# Mutations in a nanobody designed against actin-depolymerizing factor 3

Target, actin-depolymerizing factor 3 from Mesangiospermae: MANAASGMAVHDDCKLKFMELKTKRTHRFIIYKIEELQKQVIVEKIGEPGQTHEDLAASLPADECRYAIFDFDFVSSEGVPRSRIFFVAWSPDTARVRSKMIYASSKDRFKRELDGIQVELQATDPTEMDLDVFKSRAN

Starting nanobody (both chains numbered sequentially): EVQLVESGGGLVQPGRSLTLSCAASGFTIDGNFMGWYRQAPGKQRELVAAIRIAHIQYADSVKGRFTISRDNAKNSIYLQMNSLRPEDTALYYCAAIIGIIDQKLYWGQGTQVTVSS

All structures and binding effects described here, however plausible, were computed rather than measured.

1. The variant changing binder isoleucine 53 to valine had a predicted affinity similar to that of the starting design, which remained the reference. In CDR2, Ile53 had rested against target loop residues Arg25 and Pro49. The shorter valine could not be placed reliably, leaving this tolerance unexplained.

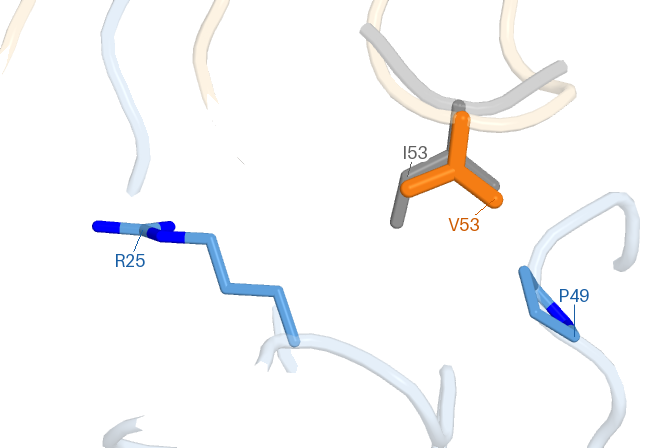
Isoleucine 53 to valine, with the old side chain in gray, the new in orange, and target Arg25 and Pro49 in blue. Throughout, dashed lines are the polar contacts of just the one model drawn; the text follows the consensus of the predictions, so the two can differ.

2. As for arginine 52 to asparagine, the binder was predicted to hold the target more loosely than the reference. Arg52 in CDR2 had formed salt bridges with target strand residues Asp71 and Asp73, despite touching the target's positive Arg25 and lying near its Arg28. Asparagine's position was uncertain, but a neutral amide cannot form those bridges.

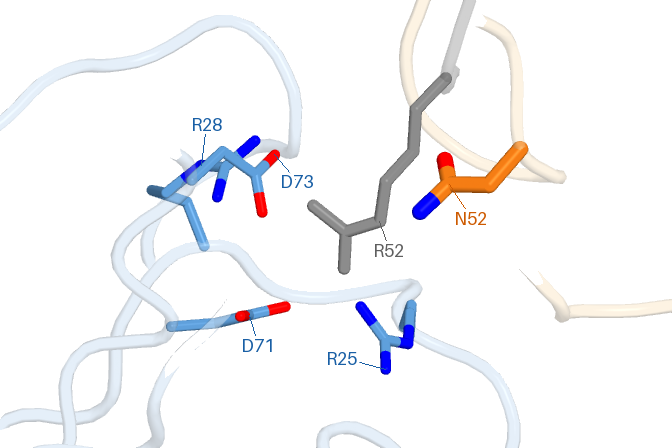
Arginine 52 to asparagine, with target Arg25, Arg28, Asp71 and Asp73.

3. With glutamine 103 to leucine, modelled binding weakened. Gln103 in CDR3 had lain against target strand residues Arg82 and Ser83, making a backbone hydrogen bond to the former and hydrogen bonds to the latter's backbone and side chain. Leucine was not placed with confidence; its lack of polar groups may explain the loss.

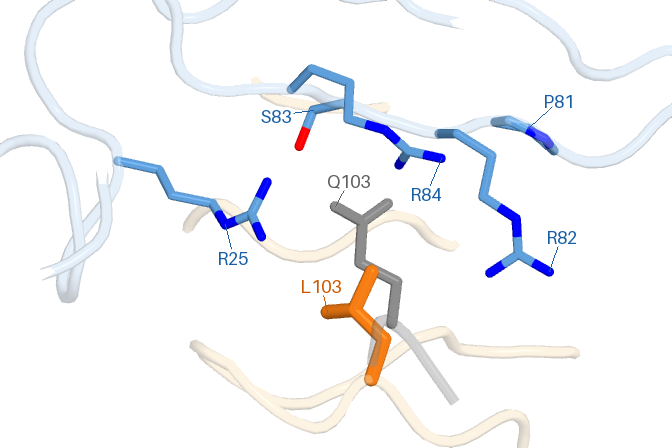
Glutamine 103 to leucine, overlaid on the reference pose, with target Arg25, Pro81, Arg82, Ser83 and Arg84.

4. The glutamine 103 to aspartate variant was expected to bind less strongly than the reference. No dependable geometry emerged. Aspartate is shorter, charged and unable to donate side-chain hydrogen bonds, so polarity alone was apparently insufficient beside target Ser83.

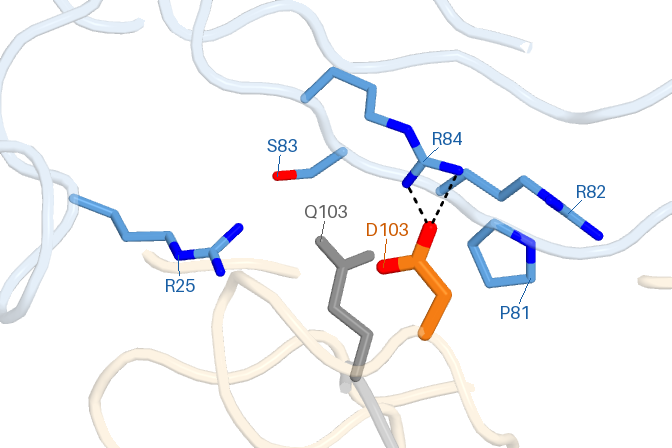
Glutamine 103 to aspartate, with target Arg25, Pro81, Arg82, Ser83 and Arg84.

5. For phenylalanine 33 to tryptophan, predicted affinity was higher, and this variant became the reference. The CDR1 ring still touched target Asp73, Pro81 and Arg82, exchanging its Ser83 contact for a hydrogen bond to the Arg82 backbone. That bond, available through the indole NH, may have helped, as may a new contact between binder Gln57 and target Val75.

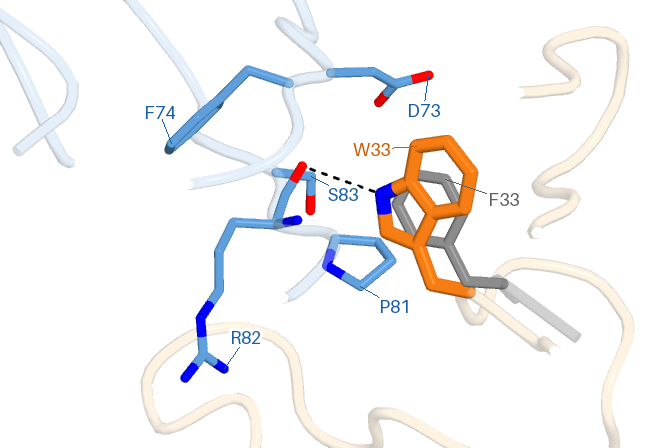
Phenylalanine 33 to tryptophan, with target Asp73, Phe74, Pro81, Arg82 and Ser83.

6. In the case of arginine 52 to aspartate, computed binding was far looser than for the reference. The new arrangement was unresolved, but reversing the charge presumably replaced attraction to target Asp71 and Asp73 with repulsion. The nearby target arginines evidently did not compensate.

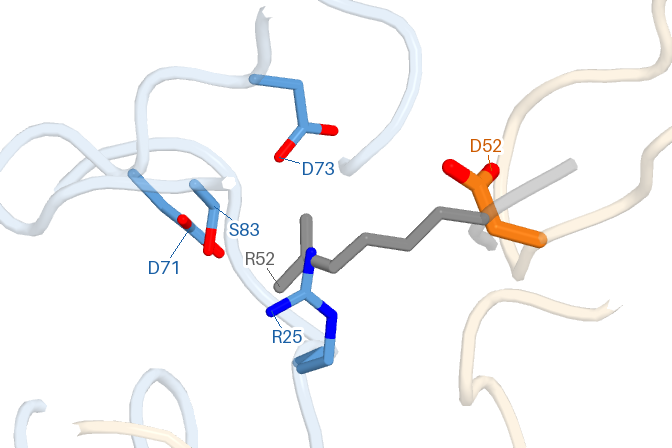
Arginine 52 to aspartate, with target Arg25, Asp71, Asp73 and Ser83.

7. With arginine 52 to glycine, predicted binding weakened greatly. The model gave no trustworthy placement. Lacking a side chain, glycine could supply neither the salt bridges nor the packing against target Arg25 and Asp73, and it may also have loosened CDR2.

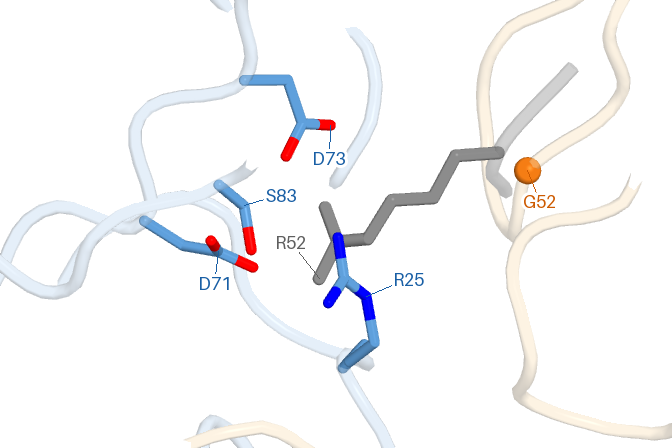
Arginine 52 to glycine, with target Arg25, Asp71, Asp73 and Ser83.

8. The glutamine 57 to phenylalanine variant was expected to bind more strongly and became the reference. Both CDR2 residues touched target Val75, but a nonpolar ring probably suited that strand's hydrophobic side chain better than an amide. Binder framework residue Leu47 also gained contact with target Pro81.

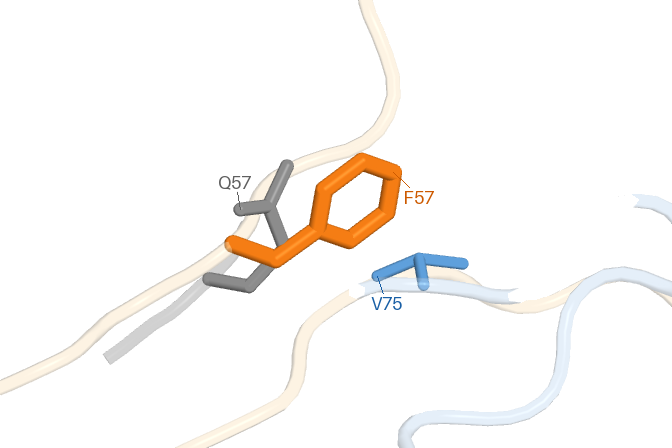
Glutamine 57 to phenylalanine, with target Val75.

9. For tryptophan 33 to phenylalanine, computed affinity was similar to that of the reference, which kept Trp33. The smaller ring still met target Asp73, Pro81 and Arg82 but lost the backbone hydrogen bond. Binder Phe57 gained contacts with target Asp73 and Phe74, possibly offsetting that loss.

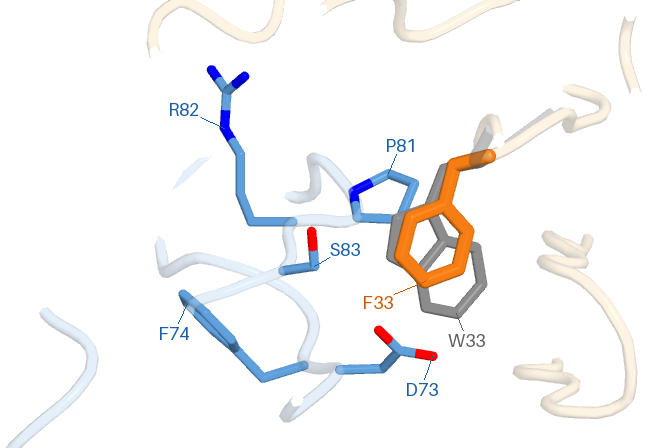
Tryptophan 33 to phenylalanine, with target Asp73, Phe74, Pro81, Arg82 and Ser83.

10. As for leucine 105 to tyrosine, the binder was predicted to attach more loosely. Leu105 in CDR3 had only grazed target Val80, whereas tyrosine pressed against it. However, binder Leu47, Ile100 and Ile101 lost contact with target Val75, Thr23 and Gln118, respectively, suggesting that the larger ring disturbed the fit elsewhere.

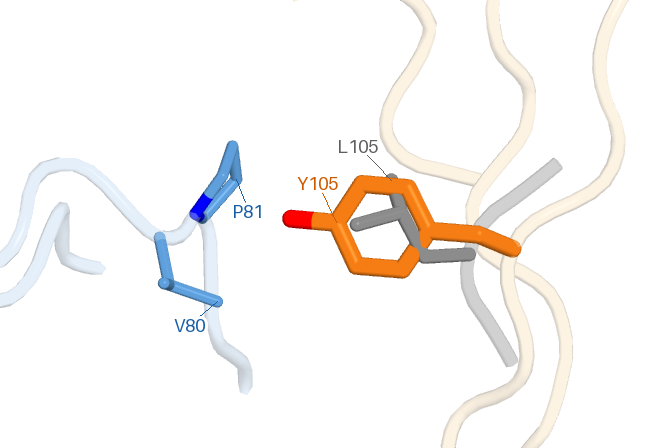
Leucine 105 to tyrosine, with target Val80 and Pro81.

11. With histidine 55 to threonine, modelled binding improved, and the mutation was carried forward. His55 in CDR2 had touched target Arg28 and Asp73, hydrogen-bonding only to the aspartate. Threonine stayed against Asp73 and hydrogen-bonded to both. Its hydroxyl, which can donate and accept, probably suited these oppositely charged strand residues.

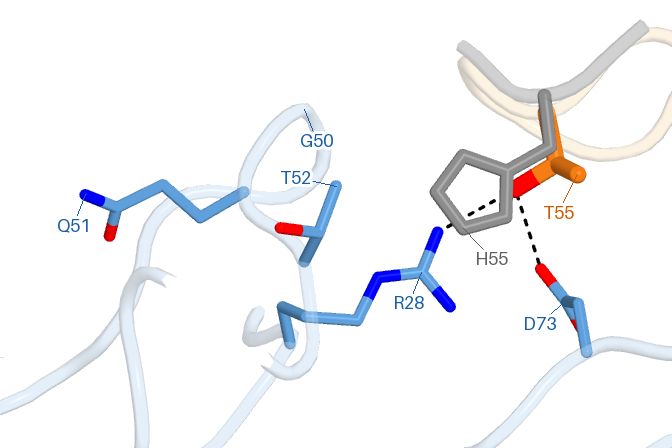
Histidine 55 to threonine, with target Arg28, Gly50, Gln51, Thr52 and Asp73.

12. The isoleucine 101 to leucine variant was expected to bind about as strongly as the reference and was not retained. Either isomer at this CDR3 position leaned on target loop residue Gln118, suggesting that the branching pattern mattered little.

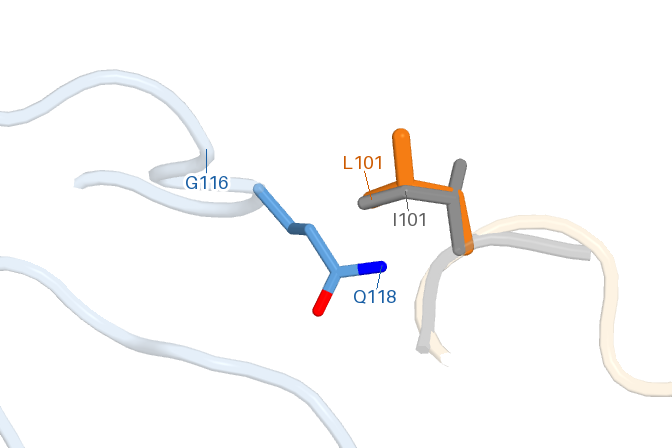
Isoleucine 101 to leucine, with target Gly116 and Gln118.

13. For isoleucine 97 to valine, predicted affinity was similar, and the reference stood. The shorter CDR3 side chain still reached target Pro81, while binder Leu105 gained contact with target Val80. The extra carbon of isoleucine appeared dispensable.

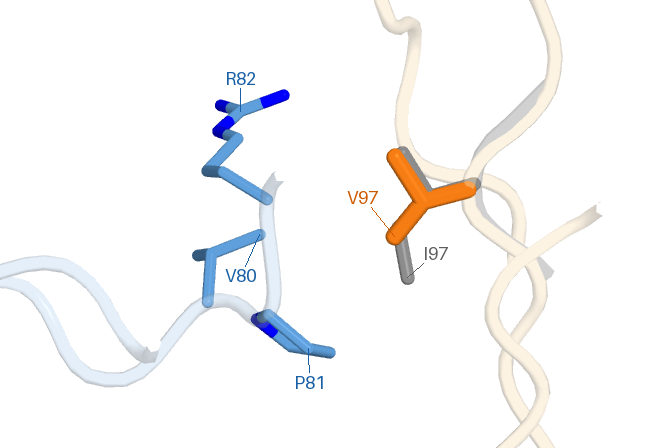
Isoleucine 97 to valine, with target Val80, Pro81 and Arg82.

14. Regarding tryptophan 33 to phenylalanine, now alongside Thr55, the binder was predicted to hold the target more tightly and became the reference. As in round 9, the ring kept its packing but lost the hydrogen bond to target Arg82, while binder Phe57 gained target Asp73 and Phe74. Only position 55 differed between those rounds, suggesting that it influenced the preference, although the contacts did not show how.

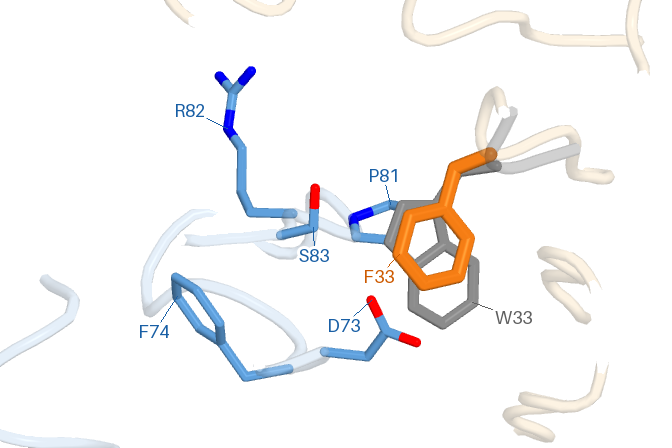
Tryptophan 33 to phenylalanine, with target Asp73, Phe74, Pro81, Arg82 and Ser83.

15. With arginine 52 to histidine, computed binding weakened sharply. Histidine still touched target Arg25 and hydrogen-bonded to Asp73, but the salt bridges to Asp71 and Asp73 were gone. A shorter, mostly neutral side chain apparently could not replace arginine's reach and charge.

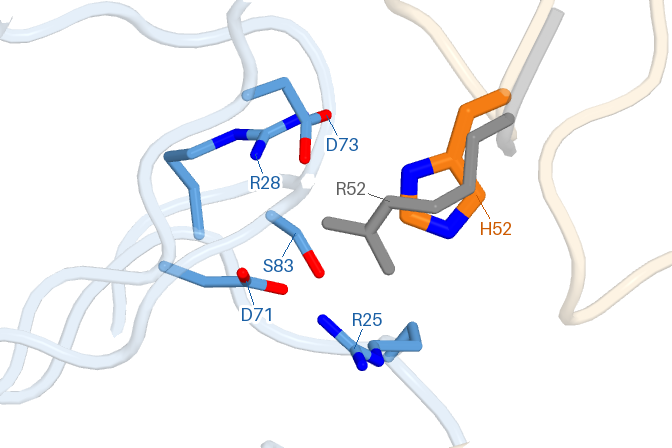
Arginine 52 to histidine, with target Arg25, Arg28, Asp71, Asp73 and Ser83.

16. The isoleucine 101 to glutamine variant was expected to bind about as strongly, leaving the reference unchanged. Glutamine kept the contact with target Gln118 and added a hydrogen bond to the backbone of target Gly116. The cost of removing water from the amide may have cancelled any benefit.

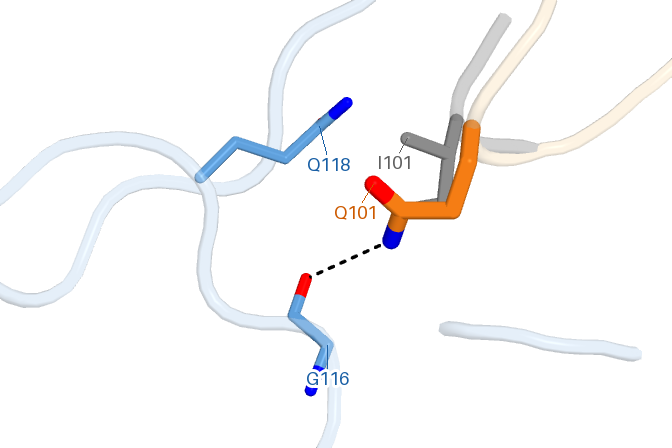
Isoleucine 101 to glutamine, with target Gly116 and Gln118.

The best design overall came from round 14 and was predicted to bind far better than the start. It carried histidine 55 to threonine and glutamine 57 to phenylalanine, with position 33 back at phenylalanine, and its interface was modelled with confidence.

Final nanobody: EVQLVESGGGLVQPGRSLTLSCAASGFTIDGNFMGWYRQAPGKQRELVAAIRIATIFYADSVKGRFTISRDNAKNSIYLQMNSLRPEDTALYYCAAIIGIIDQKLYWGQGTQVTVSS

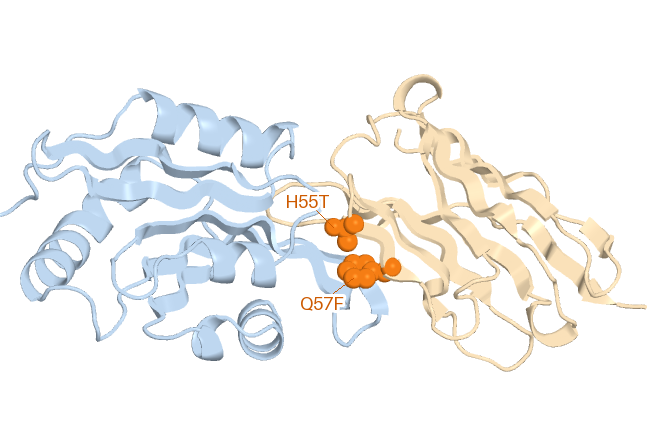
The final complex, with the target in pale blue, the binder in pale orange, and the changed binder side chains Thr55 and Phe57 as orange spheres.

The predictions favored a binder whose CDR2 matched both the charged and the nonpolar parts of the target's strands. This meant a long, positive Arg52 reaching target Asp71 and Asp73, a small hydroxyl-bearing Thr55 linking target Arg28 and Asp73, and an aromatic Phe57 over target Asp73, Phe74 and Val75. An aromatic ring at binder position 33 covered target Asp73, Pro81 and Arg82, with phenylalanine preferred once Thr55 and Phe57 were both present. In CDR3, the hydrogen-bonding Gln103 was favored along target Arg82 to Arg84.

Binder framework residue Tyr37 hydrogen-bonded to the backbone of target Gly79, binder Leu47 and Ala50 met target Pro81, and binder Ile100 touched target helix residue Lys22, but none was varied. Binder positions 53 and 97 tolerated valine, and position 101 tolerated leucine or glutamine. The predictions argued against removing or reversing the charge at position 52, placing leucine or aspartate at 103, and enlarging Leu105 to tyrosine.